Engineer: The target is a MerR family transcriptional regulator from Lactobacillales: MIIDIALLKKMSVSIGEAANITGVPIRKLRYWEDKHIIQSVDEGLNKTRKFDYYEIKKIILIKELLDEGYTLEKAAEKVAIRIKNLQEAFDKMEQSQKEEPSSD

The starting nanobody, numbered sequentially along its chain, is: QVKLQESGGGLVQPGGSLRLSCASSVPNFKDYIMGWYRQAPGKQRELVAGIDEFGTTVYADSVKGRFTISRDDAKNTVFLQMNSLTTEDTAVYYCNAIFLTPYGPDAYWGQGTQVTVSS

Predicted starting complex, target first:
């Protein structure tokens, strides 16, 4: 079974698009970025600030925890652990596919 | 048990159009990341287009402006509209679904549909 993990890294959106997707206002997203809770990357020739698939999932999860009554600090901490574990699972699977690629 | 089934392939002349469909029986289709891949004889399978659960799309450079991926979550179907076809688009086209489980990511692949662009 082949999973194209690189696809997830290619899916990225602007801060305005992220706000529309997640329902979190741009001003809050900028604040979370300033606090290093979320992070963007530069893409393209114009170095446009983009948030990848993982960052969008992070924003959604943080919002859900805030709605449950967690502080931003505690929500960010819980989500960071969950996203790190997810990224490690993807990275291990990607590495396994490169070292011992299965025949289709 | 087949979870993804492609259709809409066939023989078409250069400059023509085809629309591929991928019908899904996966649970919670709206939460899946869907993709179209293709594999020509003697070549590696390559990404053609992808669409995530939020509607974010990505395209291979070779198909940008000619192909459009879309999804209909009510019908559990993903589409690939293929315009301005050339012989270089000849390949088996595969549908793919990526989803997250508590134990990490997993995926389904379709069986593929042949697209042949020839005079």
């Amino acid at each position: 079974m082949i999973i194209d993990i690189a696809l997830l890294k290619k899916m990225s959106v602007s801060i305005g698009e992220a706000a529309n997707i997640t329902g979190v206002p741009i001003r809050k997203l900028r604040y979370w970025e300033d606090k290093h809770i979320i992070q963007s990357v530069d893409e393209g020739l114009n170095k446009t600030r983009k948030f990848d698939y993982y960052e969008i999932k992070k924003i959604i999860l943080i919002k859900e925890l805030l709605d449950e009554g967690y502080t931003l600090e505690k929500a960010a901490e819980k989500v960071a652990i969950r996203i790190k574990n997810l990224q490690e699972a993807f990275d291990k699977m990607e590495q396994s596919q490169k070292e011992e690629p299965s025949s289709d | 048990q087949v979870k993804l089934q492609e259709s809409g392939g066939g023989l078409v002349q250069p400059g023509g159009s085809l629309r591929l469909s991928c019908a899904s029986s996966v649970p919670n289709f709206k939460d899946y990341i869907m993709g179209w891949y293709r594999q020509a004889p003697g070549k590696q399978r390559e990404l053609v287009a992808g669409i995530d659960e939020f509607g974010t799309t990505v395209y291979a450079d070779s198909v940008k402006g000619r192909f459009t991926i879309s999804r209909d979550d009510a019908k559990n179907t993903v589409f690939l509209q293929m315009n301005s076809l050339t012989t270089e688009d000849t390949a088996v086209y595969y549908c793919n679904a990526i989803f997250l489980t508590p134990y990490g990511p997993d995926a389904y692949w379709g069986q593929g549909t042949q697209v042949t662009v020839s005079s």

Analyst: The structures and binding effects discussed here may be plausible, but all are computed rather than measured.

Engineer: The first round makes V58→I and D106→M in the binder. What happens?

Analyst: The pair scores far below the starting design, which remains our reference. Binder V58 in CDR2 rests against target K10 and M11, while D106 in CDR3 only grazes target M1 and I3. The variant cannot be placed reliably, so contacts don't explain the drop.

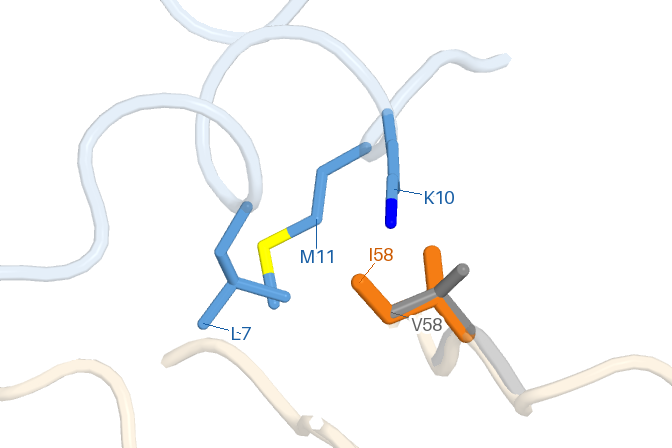
V58→I overlaid on the reference pose near target L7, K10 and M11, with the old side chain gray, the new one orange and target residues blue. Only one of the repeated predictions is pictured each time, with dashes for its possible hydrogen bonds; the description keeps to bonds found in a majority of the models.

Engineer: What about I33→V in CDR1 with D52→S in CDR2?

Analyst: That is predicted to be neutral, and the reference stays. Valine keeps isoleucine's contacts with target L8, M11 and Y53, suggesting that a slightly smaller hydrophobic side chain can serve there. Serine keeps aspartate's contact with target M11 but loses Y53.

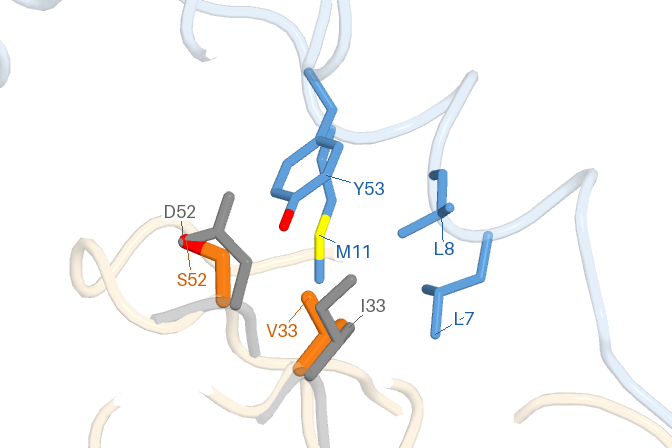
I33→V and D52→S beside target L7, L8, M11 and Y53.

Engineer: And I98→S with D106→L, both in CDR3?

Analyst: This variant is predicted to bind far worse. Binder I98 only brushes target I3, D4 and L7, and no dependable pose emerges after the change. Isoleucine might support the loop itself, but its effect can't be separated from that of losing the charge at binder position 106.

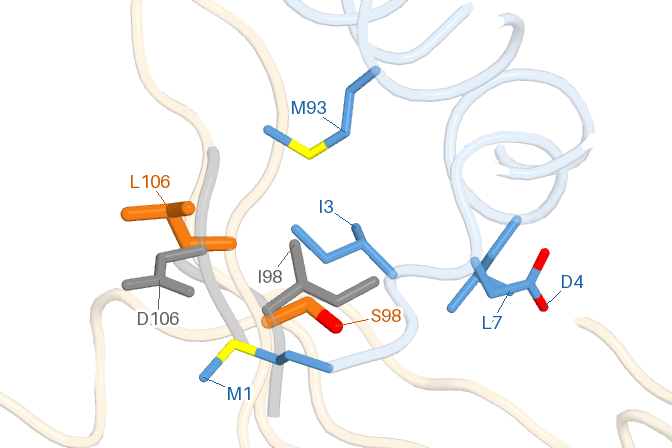
I98→S and D106→L overlaid on the reference pose, with target M1, I3, D4, L7 and M93.

Engineer: How do D52→N and D106→E fare?

Analyst: They score above the reference and are carried forward. Asparagine touches target M11 and Y53 just as aspartate did, and binder E106 has no stable partner. An uncharged residue may sit more comfortably against those largely nonpolar side chains, though neither substitution is tested alone.

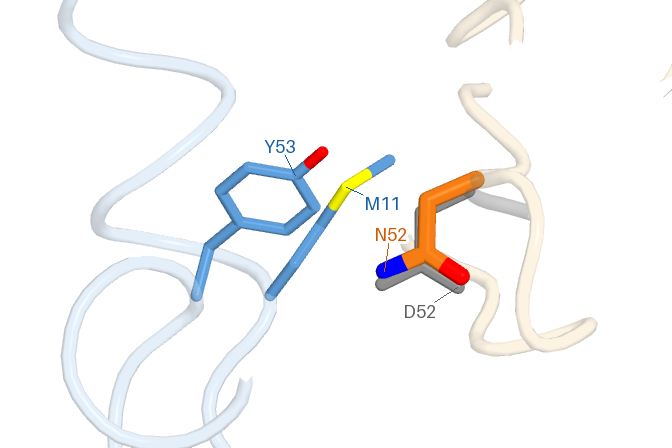
D52→N beside target M11 and Y53.

Engineer: What does T56→I do in CDR2?

Analyst: It is predicted to be beneficial, giving a new reference. Isoleucine retains threonine's contacts with target M11 and V13 and also reaches I21, so replacing the hydroxyl with more hydrocarbon probably suits this greasy patch. Elsewhere, binder L100 gains target L8 and Y54, and binder P102 gains target L86.

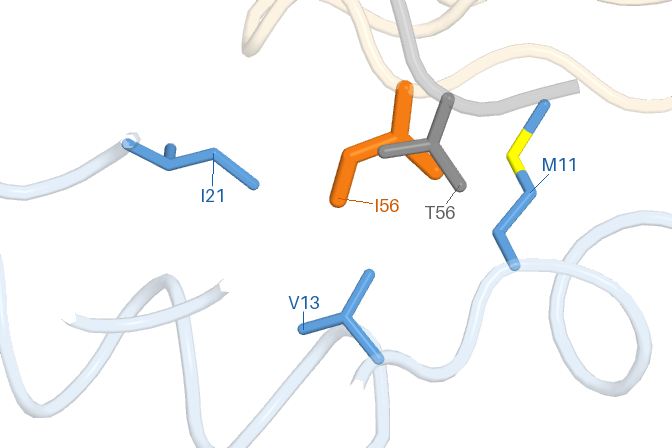
T56→I beside target M11, V13 and I21.

Engineer: Next come G50→K in CDR2 and Y103→K in CDR3.

Analyst: Together they score far below the reference. Binder K50 presses against target M11, which glycine only skimmed, and K103 loses tyrosine's faint contact with target A89. Binder I33 loses target L8 and M11, and framework Y37 loses its hydrogen bond to target D4. A long, charged side chain at position 50 may push its neighbours off their partners.

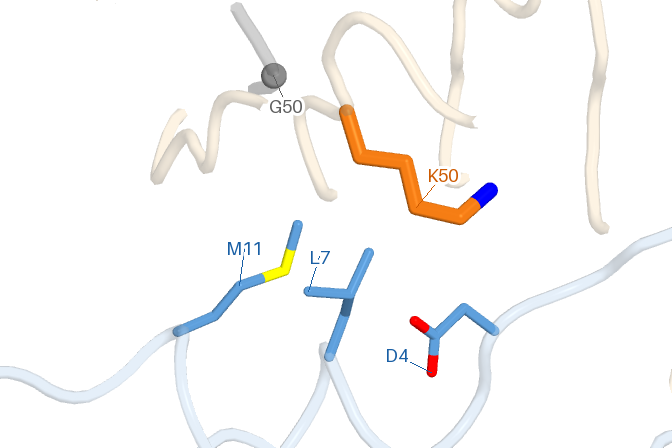
G50→K beside target D4, L7 and M11.

Engineer: Suppose the binder takes I33→D and I56→V.

Analyst: That is predicted to be strongly deleterious. The two isoleucines cover target L8, M11, V13, I21 and Y53, and the variant has no trustworthy pose. Burying a charge at binder position 33 is a likely cost, although shortening residue 56 may contribute.

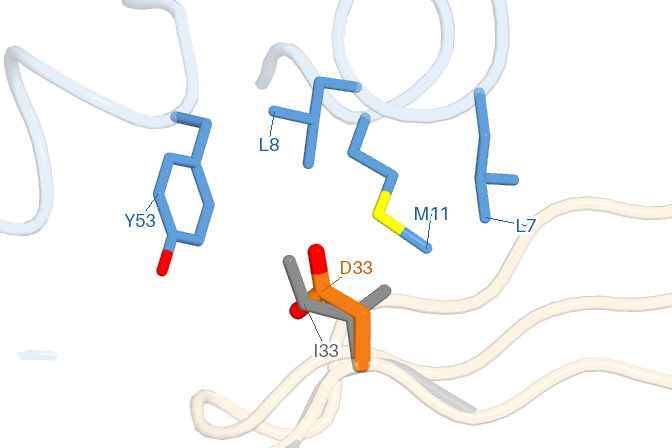
I33→D overlaid on the reference pose, with target L7, L8, M11 and Y53.

Engineer: What comes of E53→Y in CDR2 with G104→E in CDR3?

Analyst: Predicted binding is far worse. Binder E53 makes a hydrogen bond to target Y53 and a salt bridge to target K57, while binder G104 just grazes target A89. Tyrosine cannot supply that bridge, but with the variant's placement uncertain, this is only a possible cause.

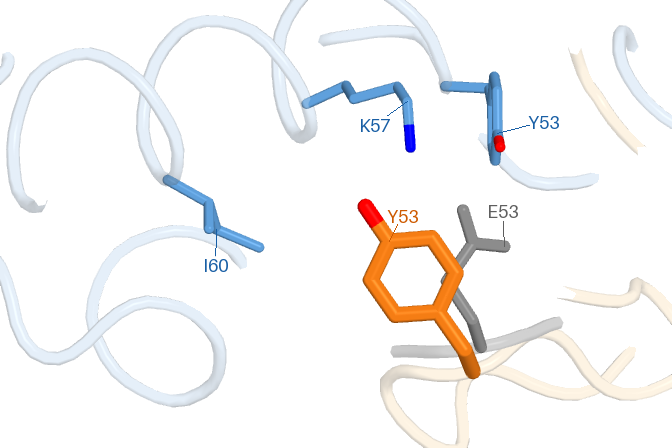
E53→Y overlaid on the reference pose, with target Y53, K57 and I60.

Engineer: And F54→I in CDR2 with P102→R in CDR3?

Analyst: They score far below the reference. Binder F54 nestles among target I21, Y53, I56, K57 and I60, whereas isoleucine reaches only I21 and I60. Arginine loses proline's contact with target L86 and finds no steady replacement. Both losses could matter, and the broad aromatic ring appears to fill its site better.

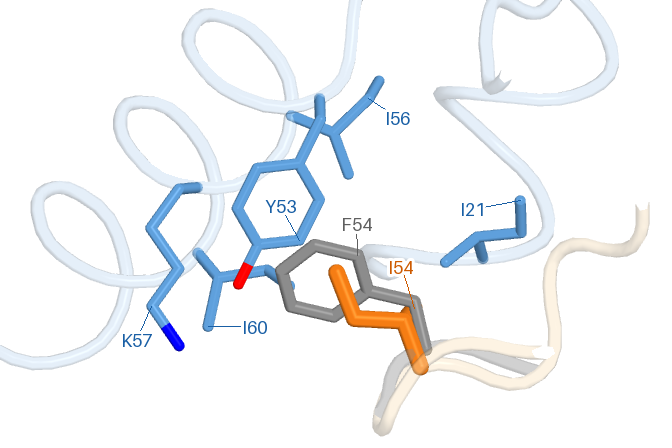
F54→I among target I21, Y53, I56, K57 and I60.

Engineer: How does E53→Y do alongside P105→W in CDR3?

Analyst: The combination is predicted to be strongly deleterious. Binder P105 lies against target I3 and M93, where tryptophan may be too bulky, but there is no reliable pose to check. Both rounds removing binder E53 fare badly, which suggests its salt bridge matters without isolating it.

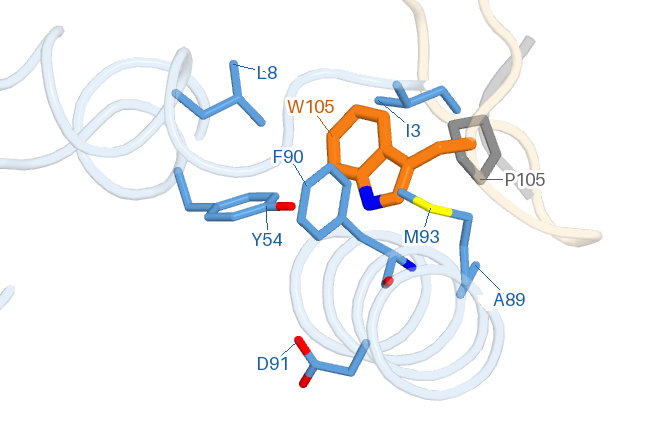
P105→W overlaid on the reference pose, with target residues including I3, A89, F90 and M93.

Engineer: What about I33→V with G50→P?

Analyst: That variant is predicted to bind far worse. Proline now sits against target L8 and M11, while binder V33 keeps only faint contact with target L8 and Y53. Valine was tolerated in the earlier pairing, so proline is the likelier cause, perhaps through crowding or backbone strain.

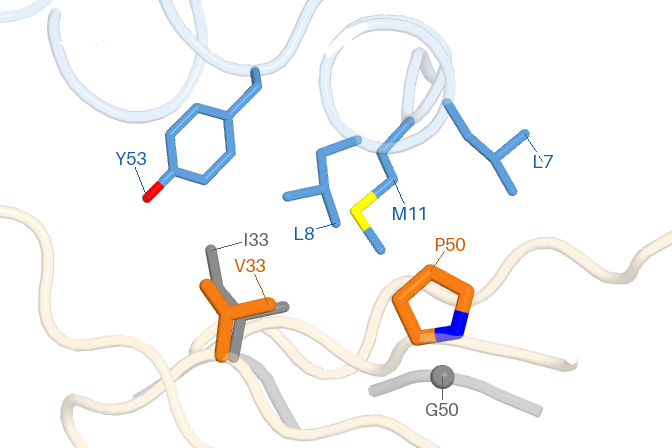
I33→V and G50→P beside target L7, L8, M11 and Y53.

Engineer: Then I33→Y with Y108→M in CDR3?

Analyst: This scores far below the reference. Binder Y108 has no lasting target contact, whereas I33 fits against target L8, M11 and Y53. Tyrosine may overfill that space, though the variant yields no credible pose to confirm it.

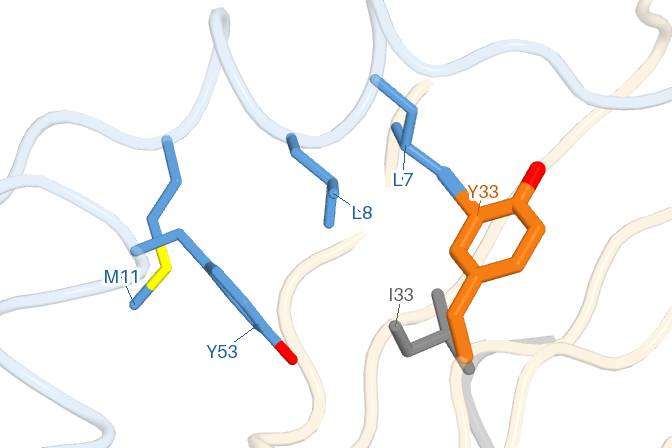
I33→Y overlaid on the reference pose, with target L7, L8, M11 and Y53.

Engineer: What do N52→S and F54→R give?

Analyst: They are predicted to bind worse, so the reference holds. Serine preserves the contacts with target M11 and Y53. Arginine keeps target I21 and I60 but loses Y53, I56 and K57, just as isoleucine did. That again points to the shape of the binder's phenylalanine, although both tests include a second substitution.

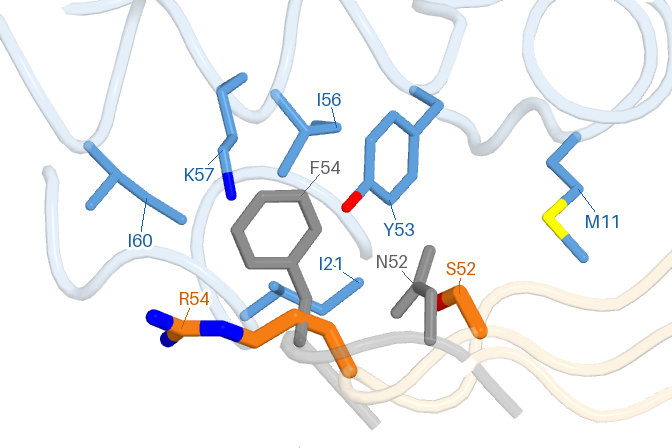
F54→R and N52→S with target M11, I21, Y53, I56, K57 and I60.

Engineer: How about G104→K with P105→A?

Analyst: The pair is predicted to be beneficial, and this design becomes the reference. Lysine only brushes target A89, as glycine did. Alanine keeps target M93 and trades I3 for A89. Binder Y37 picks up target I3 and shifts its hydrogen bond to the backbone of target D4, while binder L100 loses target L8. Replacing glycine and proline may let the loop settle differently, but the credit belongs to the pair.

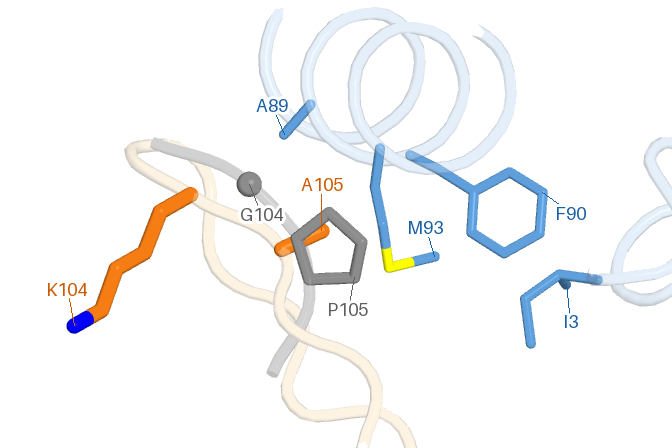
P105→A and G104→K near target I3, A89, F90 and M93.

Engineer: And A105→I with A107→R, also in CDR3?

Analyst: They score below the reference and are dropped. Isoleucine adds target L86 and F90, while arginine keeps target M93 and adds a salt bridge to E94 and a hydrogen bond to Q97. However, binder Y37 and L47 lose their contacts with target D4, and binder F54 loses target K57. The local gains may come at the expense of the overall fit.

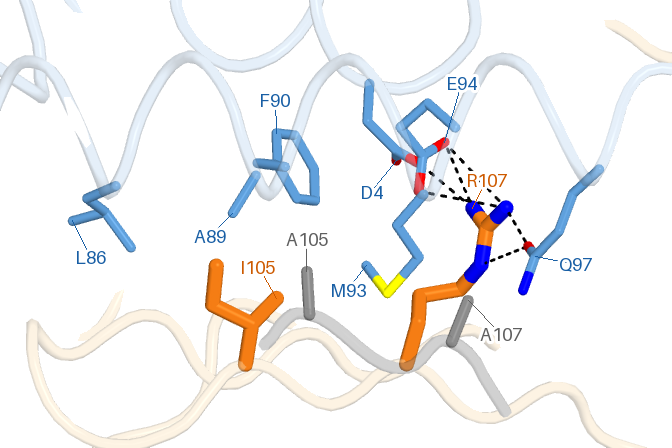
A105→I and A107→R with target D4, L86, A89, F90, M93, E94 and Q97.

Engineer: What happens with D31→G in CDR1 and P102→E?

Analyst: This design is predicted to bind better, and both substitutions are kept. Binder position 31 has no steady contact before or after. Glutamate retains target L86, adds N85 and forms a salt bridge with R82. Charge pairing would also fit the poor showing of arginine at binder position 102, though an indirect effect of D31→G remains possible.

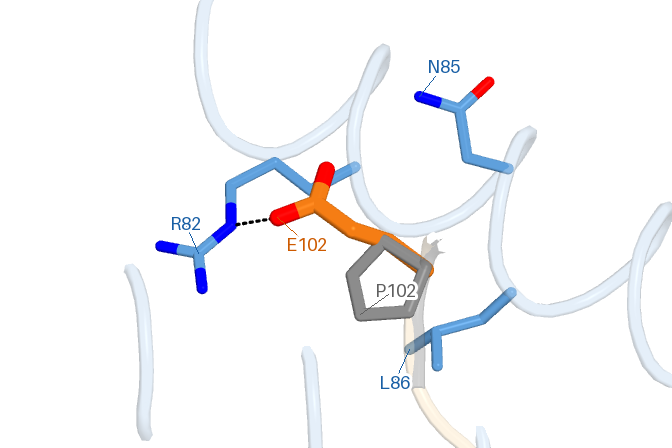
P102→E beside target R82, N85 and L86.

Engineer: Which design is best overall?

Analyst: The one carrying D31→G, D52→N, T56→I, P102→E, G104→K, P105→A and D106→E. It scores far above the start, and its interface is predicted with confidence.

Its sequence is: QVKLQESGGGLVQPGGSLRLSCASSVPNFKGYIMGWYRQAPGKQRELVAGINEFGITVYADSVKGRFTISRDDAKNTVFLQMNSLTTEDTAVYYCNAIFLTEYKAEAYWGQGTQVTVSS

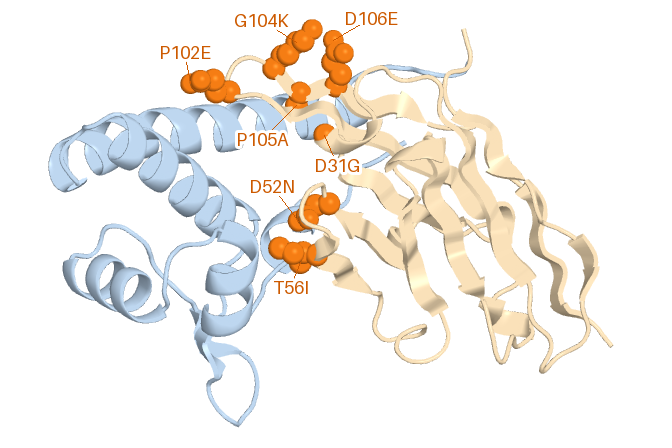
The whole final complex, with the target pale blue, the binder pale orange and side chains that differ from the start as orange spheres.

Engineer: So what does this target want from a binder?

Analyst: The predictions favor closely fitted hydrophobic contacts with a few matched charges. Binder position 33 suits a medium aliphatic side chain against target L8, M11 and Y53. In CDR2, they favor phenylalanine at 54 for the site between target I21, Y53 and I60, and isoleucine at 56 for target M11, V13 and I21. Binder L100, A105 and A107 cover the target helix bearing L86, A89, F90 and M93, while framework Y37, L47 and W109 hold the target's N-terminal stretch. Glutamates at binder 53 and 102 complement target K57 and R82.

Most substitutions come in pairs, so the cautions are inferences. The predictions favor keeping glycine at binder 50 and an acidic residue at 106, and avoiding charge or a large ring at 33, loss of the ring at 54, and bulky side chains at 105 and 107.